Side-chain substitutions in a minibinder against a phage gp6-like head-tail connector protein

The target is a phage gp6-like head-tail connector protein from Alphaproteobacteria.

Target sequence: MVDLVTVEEANDHLRLDLEGNDDEFDDERLPDLELKIAQASDIVVGYLKKPDNTWTAQSVPPAIKAATLLVLSALWEDREGTGDGDFLRPDGAVARLLVRHRDPAIA

Starting binder sequence: SMIKKMERILDGSVMRLKELMELIIEAKKEDKEIAYEATDLLSFLTKIIEKQNKVLMKMKRRAAARNGGGNQ

This is the structural model for those sequences.
Amino acid sequence: MVDLVTVEEANDHLRLDLEGNDDEFDDERLPDLELKIAQASDIVVGYLKKPDNTWTAQSVPPAIKAATLLVLSALWEDREGTGDGDFLRPDGAVARLLVRHRDPAIA
Amino acid sequence: SMIKKMERILDGSVMRLKELMELIIEAKKEDKEIAYEATDLLSFLTKIIEKQNKVLMKMKRRAAARNGGGNQ
Repeated sequence: MVDLVTVEEANDHLRLDLEGNDDEFDDERLPDLELKIAQASDIVVGYLKKPDNTWTAQSVPPAIKAATLLVLSALWEDREGTGDGDFLRPDGAVARLLVRHRDPAIA
Repeated sequence: SMIKKMERILDGSVMRLKELMELIIEAKKEDKEIAYEATDLLSFLTKIIEKQNKVLMKMKRRAAARNGGGNQ
């Protein structure tokens, strides 16, 4: 299983500015970000029950990438004690974003 | 019900998030500066969705607590 978003995408989404002035990702927060990217990807894949997917960060459907970024934002925020994380529940925002990949009967 | 209305509001927002992500992916191929601006919009929309989700979950918890004896 591979990460569904890149470090560059996560950096842009969270506005972390890991590269500073030299375009290199050498910020001390990078290992934690990489861990949370993997965690968010695993959570989304597990929710969809698709451990054998062939997705990469470049091939993943947009809704699934967006869900991964939502989960990542929640994981990142929770480490600082400001997030509530409840959108990971079965009736939360992640489930609602991904329902069309599990039941496409409604368009 | 108010919960149902909040659910539909959240549903609309997550659909727009999907559409905005589609735009960002396409924009990265053609115009990186637009992709960066759309990424900023995605970040704001994500925070709006977090708030919408909090409100919905609070509404559901308060309804459940009324039936289960937990009070606010």

All structures and binding outcomes described here are computed predictions, not measurements.

Round 1. L17V with K18E brings no clear change in predicted binding from the running best, here the starting design, which stays. In binder helix 1, Leu17 lies against target Ala66 and Leu70, whereas valine meets target Leu97. Glu18 keeps the lysine's contact with target Ala63 and adds Pro62. The binder shifts, apparently trading contacts for others of similar worth.

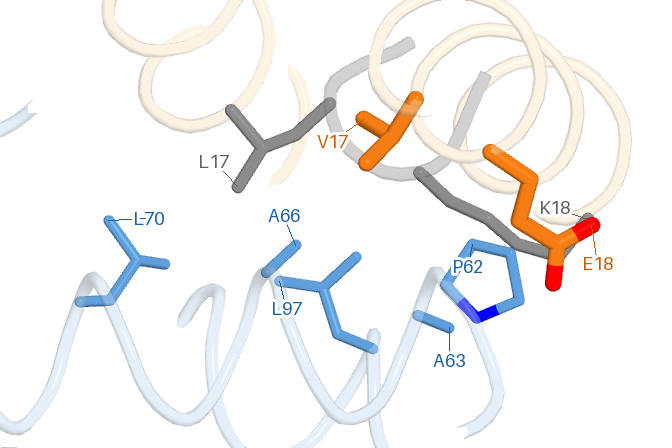
L17V and K18E, with old side chains gray, new ones orange, and target Pro62, Ala63, Ala66, Leu70 and Leu97 blue. Here and below, any dashes link polar atoms that lie close in one sampled model; some don't hold up in repeat predictions, and the text doesn't count them.

Round 2. With L41Q in place, the target is predicted to be engaged far worse than by the running best. Leu41, in binder helix 2, has no lasting target contact, yet the glutamine variant cannot be placed reliably. Contacts do not explain this; the leucine may support the binder's own fold.

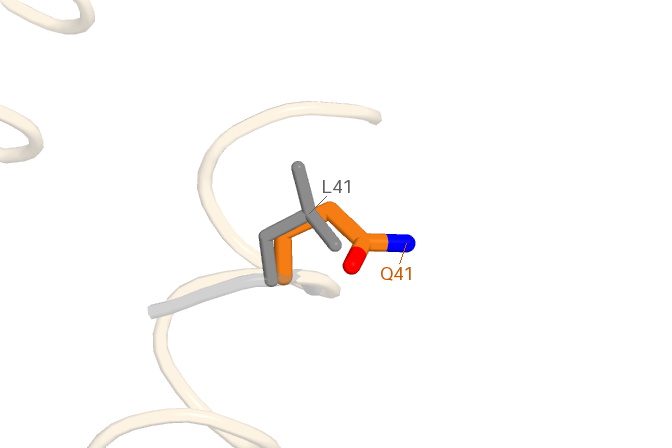
L41Q laid onto the earlier design's pose, with no target residue near enough to draw.

Round 3. The M21I variant is expected to bind much less tightly than the running best. Met21, in binder helix 1, rests against target Pro62, Lys65 and Ala66, and isoleucine leaves no dependable binding arrangement. Both are hydrophobic, so the fit probably relies on methionine's long, flexible, unbranched shape.

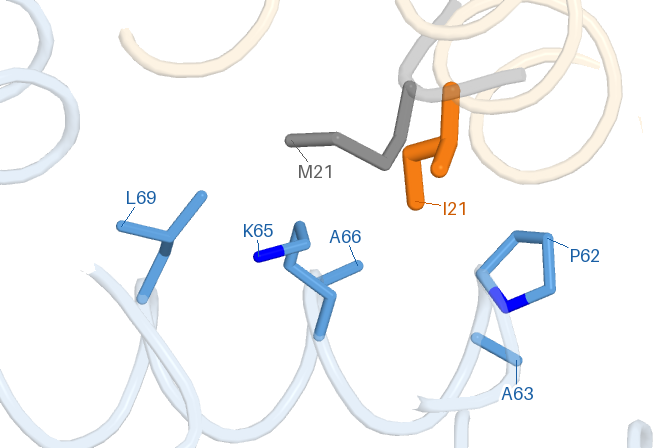
M21I beside target Pro62, Lys65, Ala66 and Leu69.

Round 4. V14Y with L56D is worth a look, because it severely impairs predicted binding. Binder Val14, in helix 1, nestles among target Ala93, Arg96 and Leu97, while Leu56, in helix 2, only grazes target Asp91 and Arg96. The variant's position is uncertain. Tyrosine may be too large, or aspartate unwelcome near target Asp91, but neither is tested alone.

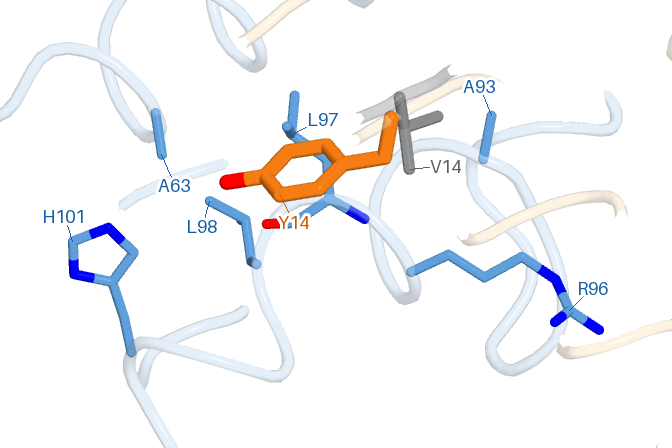
V14Y laid onto the earlier design's pose, near target Ala93, Arg96 and Leu97.

Round 5. Modelled binding by the L10Y variant trails that of the running best by a wide margin. Leu10, in binder helix 1, touches target Ala93 and Arg96, and no convincing complex forms with tyrosine. The space that suits leucine may not admit a rigid ring.

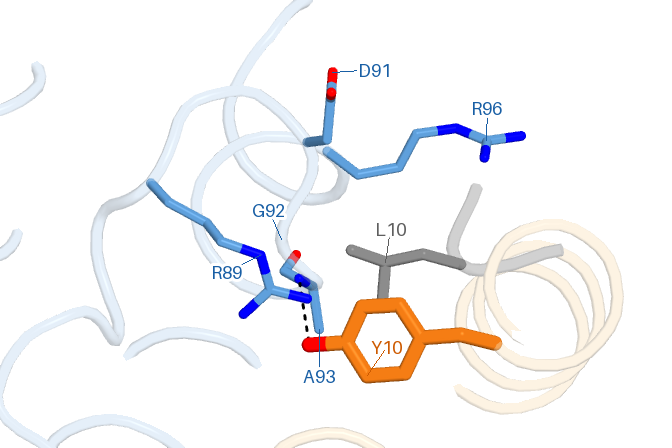
L10Y near target Asp91, Gly92, Ala93 and Arg96.

Round 6. With E50I in place, the binder is predicted to outperform the running best, and the substitution is kept. Glu50, in binder helix 2, hydrogen-bonds to target Ser73 and touches Phe87. Isoleucine gives up that bond but packs against target Ser73, Ala74 and Phe87. This largely nonpolar patch probably prefers a hydrocarbon to a carboxylate, which is costly to remove from water.

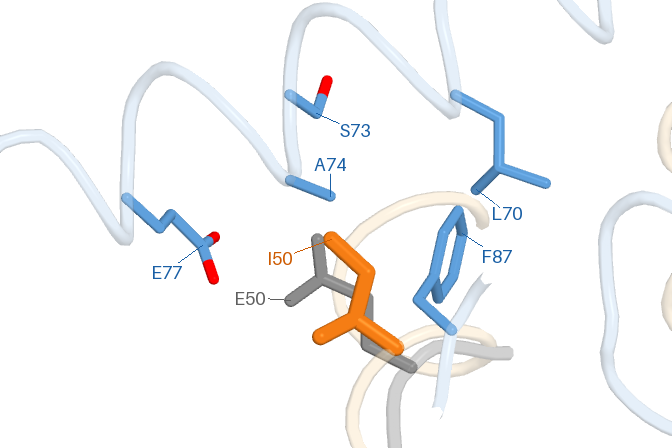
E50I beside target Ser73, Ala74, Glu77 and Phe87.

Round 7. K18A gives a predicted improvement on the running best and is carried forward. Lysine and alanine both touch target Ala63 from binder helix 1, so that contact does not explain the gain. Alanine may help by favoring the helix and removing a long, charged side chain from the interface.

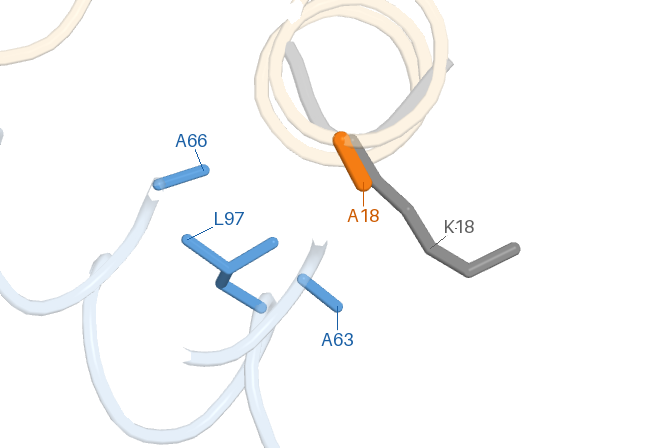
K18A near target Ala63, Ala66 and Leu97.

Round 8. With L42F and F44D in place, the modelled target is engaged better than by the running best, and both are kept. In binder helix 2, Leu42 reaches only target His13, whereas phenylalanine also covers Ala66 and Leu69. Binder position 44 has no stable target contact before or after. The ring's wider reach is the likelier cause, though this pairing cannot establish it.

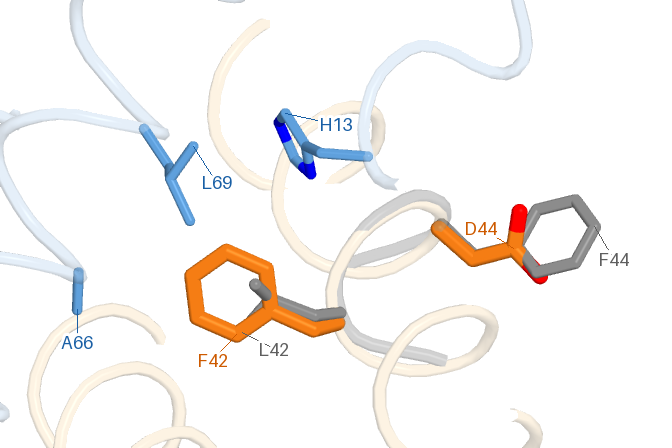
L42F and F44D, with target His13, Ala66 and Leu69.

Round 9. The I49Y variant is expected to bind less tightly than the running best. Ile49, in binder helix 2, touches target Leu70, and tyrosine adds Phe87 and Val94. New hydrogen bonds appear elsewhere, but binder Glu7 loses target Arg96, and binder Leu10 loses target Ala93. The ring may win its contacts at the expense of helix 1.

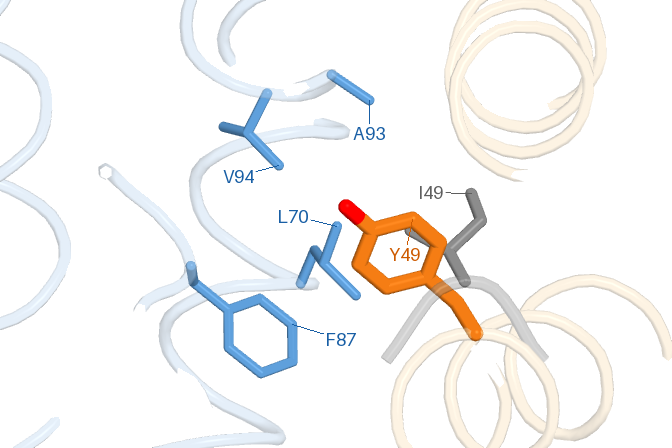
I49Y among target Leu70, Phe87, Ala93 and Val94.

Round 10. I50E deserves a look, because it sharply impairs predicted binding. The isoleucine's packing against target Ser73, Ala74 and Phe87 disappears, and the restored binder glutamate sits near target Glu77, where like charges would repel. This agrees with round 6 in suggesting a preference for a nonpolar side chain here.

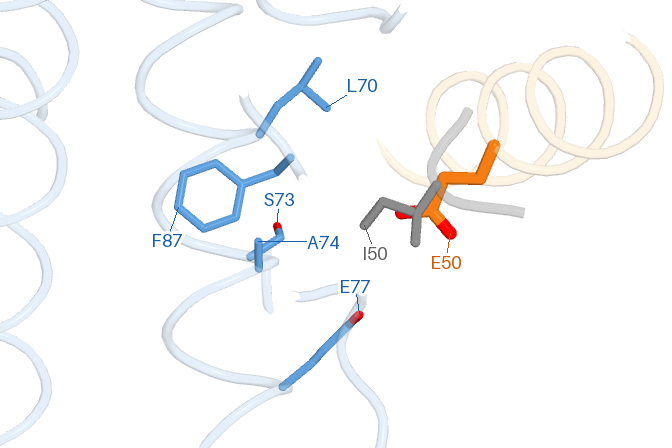
I50E beside target Ser73, Ala74, Glu77 and Phe87.

Round 11. Computed binding by the variant with E7Y and L17M trails that of the running best. In binder helix 1, Tyr7 still leans on target Arg96 and hydrogen-bonds to the Asp91 backbone, but lacks glutamate's salt bridge to that arginine. Binder Met17 keeps target Leu70 and adds Ala66, while binder Leu10 and Val14 come away from target Arg96. A looser hold on the arginine could explain the result, with either substitution responsible.

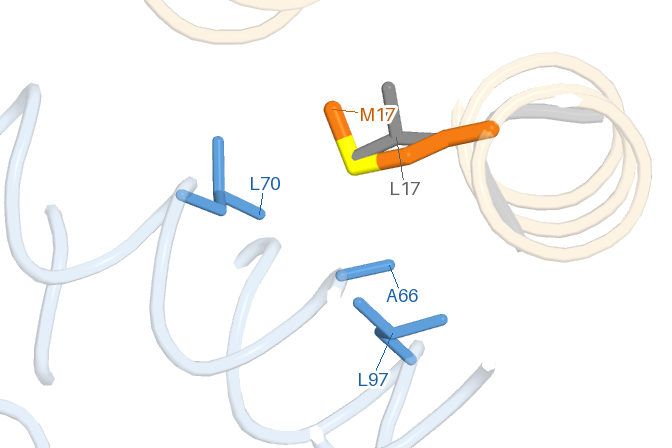
L17M near target Ala66, Leu70 and Leu97.

Round 12. With E7L and K28R in place, the binder is predicted to underperform the running best by far. At opposite ends of binder helix 1, Glu7 and Lys28 form salt bridges with target Arg96 and Glu9, respectively. The variant finds no reliable placement. Leucine removes a charge while arginine preserves one, making E7L the stronger suspect, though it is not isolated.

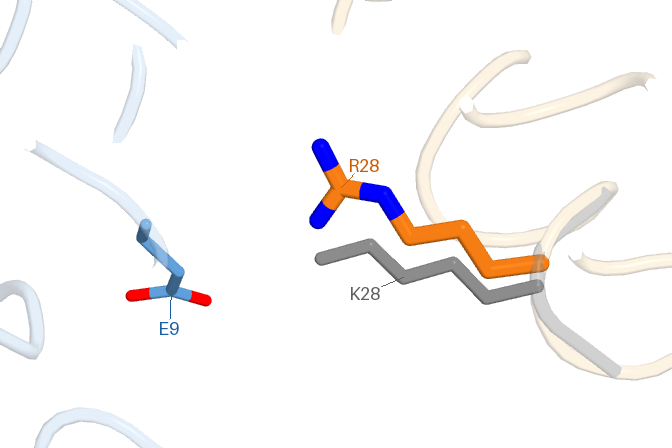
K28R laid onto the earlier design's pose, with target Glu9.

Round 13. I25Y with F42Q leaves predicted binding about level with the running best, and neither is adopted. Binder Ile25, in helix 1, touches only target Pro62; tyrosine adds Pro61, Lys65 and a hydrogen bond to the Val60 backbone. Binder Gln42 merely brushes target His13 and Ala66, giving up the phenylalanine's packing. A gain and a loss may be cancelling.

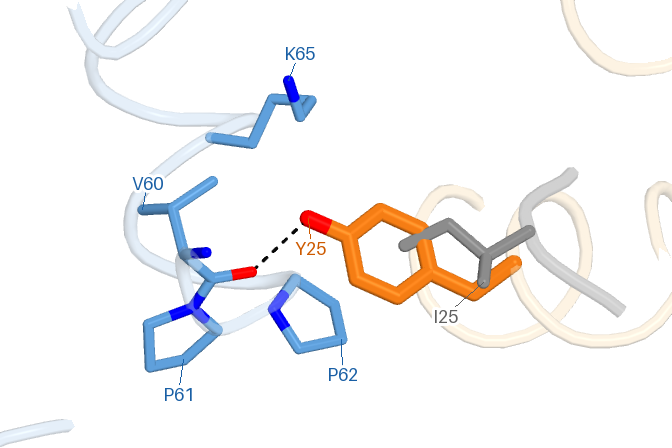
I25Y beside target Val60, Pro61, Pro62 and Lys65.

Round 14. With I49L and L56E in place, predicted engagement of the target is worse than for the running best. In binder helix 2, Leu49 scarcely reaches target Leu70, against which isoleucine packs. Binder Glu56 turns a glancing contact with target Arg96 into a salt bridge, but binder Glu7 loses its own. The glutamates may compete for one partner, and the looser packing may also matter.

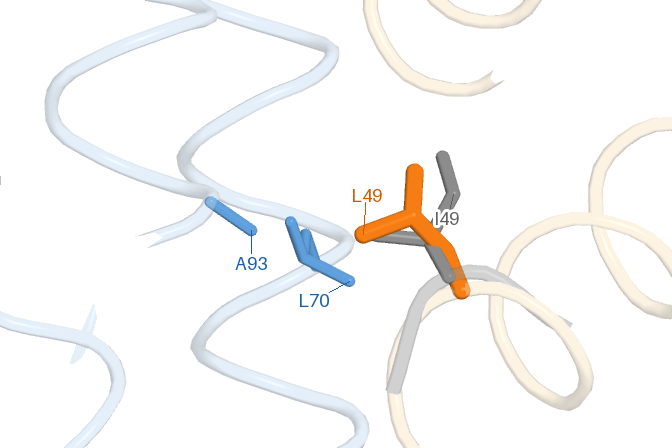
I49L near target Leu70 and Ala93.

Round 15. The variant with E7H and F42A is expected to bind far less tightly than the running best. Binder His7 replaces the salt bridge to target Arg96 with a hydrogen bond. Binder Ala42 loses target Ala66 and Leu69 and hardly meets His13, against which binder Ser43 and Thr46 also stop packing. Both helices plausibly lose some grip, in unknown proportion.

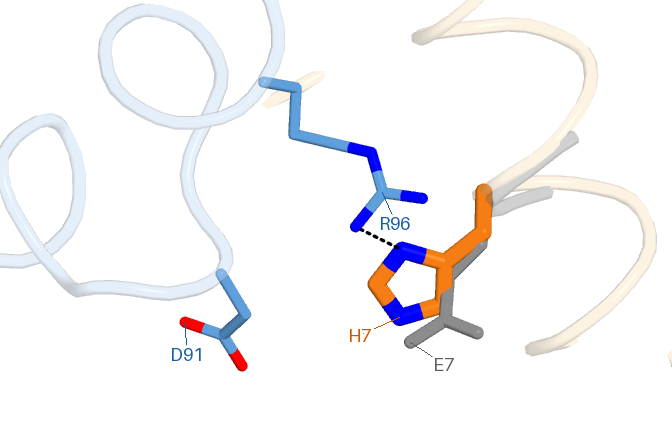
E7H with target Asp91 and Arg96.

Round 16. M21H merits a look, because it impairs modelled binding. Histidine touches target Pro62, Lys65 and Ala66 just as methionine does, but binder Ala18 loses target Ala63, and binder Lys28 loses its salt bridge to target Glu9. A stiff, polar ring may fit less comfortably and unsettle helix 1.

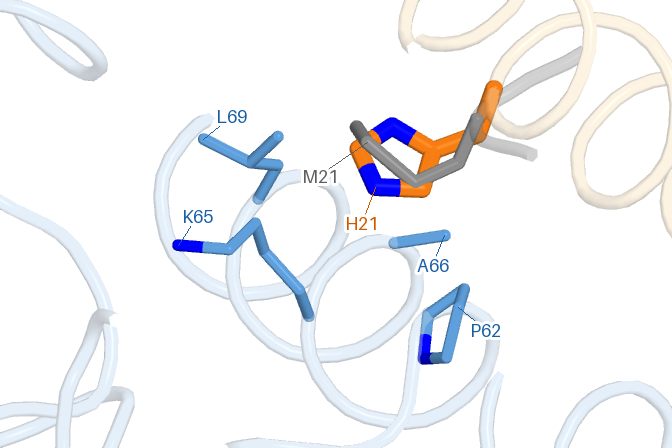
M21H beside target Pro62, Lys65, Ala66 and Leu69.

Round 17. Predicted binding by the I49V variant resembles that of the running best, so isoleucine stays. Valine is shorter but branches at the same point and preserves the contact with target Leu70, suggesting that isoleucine's extra carbon adds little.

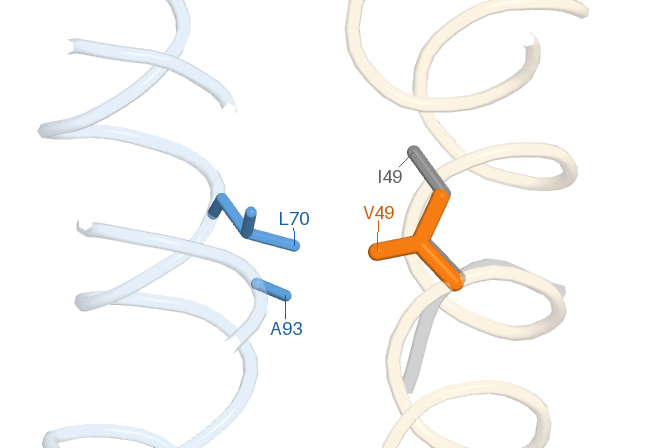
I49V near target Leu70 and Ala93.

The best design overall comes from round 8. It carries E50I, K18A, L42F and F44D and is predicted to bind far better than the starting design.

Final binder sequence: SMIKKMERILDGSVMRLAELMELIIEAKKEDKEIAYEATDLFSDLTKIIIKQNKVLMKMKRRAAARNGGGNQ

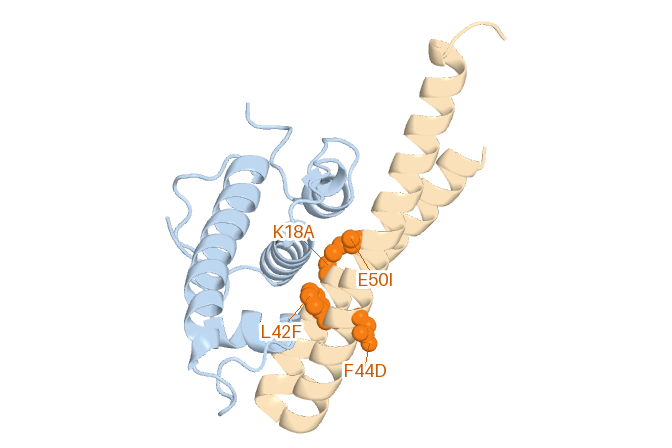
The whole final complex, with the target pale blue, the binder pale orange and the side chains that differ from the start as orange spheres.

Against this target, the predictions favor two helices presenting a closely fitted nonpolar face. On binder helix 2, that means Ile50 against target Ser73, Ala74 and Phe87, and isoleucine or valine at 49 against target Leu70. Binder Phe42 appears to suit target His13, Ala66 and Leu69, although it is changed only in pairs. On binder helix 1, they favor aliphatic Leu10 and Val14 beside target Ala93, a small Ala18, and a flexible Met21 against target Pro62, Lys65 and Ala66.

Around this face, the favored design pairs opposite charges: binder Glu7 and Asp11 meet target Arg96, while binder Lys28, Asp40, Lys60 and Arg61 meet target Glu9, Arg15, Asp91 and Asp86, respectively. In the binder, the predictions argue against glutamate at 50, tyrosine at 10 or 49, isoleucine or histidine at 21, and glutamine at 41. Less certainly, since the evidence comes from paired substitutions, they also discourage enlarging Val14 or removing the negative charge of Glu7.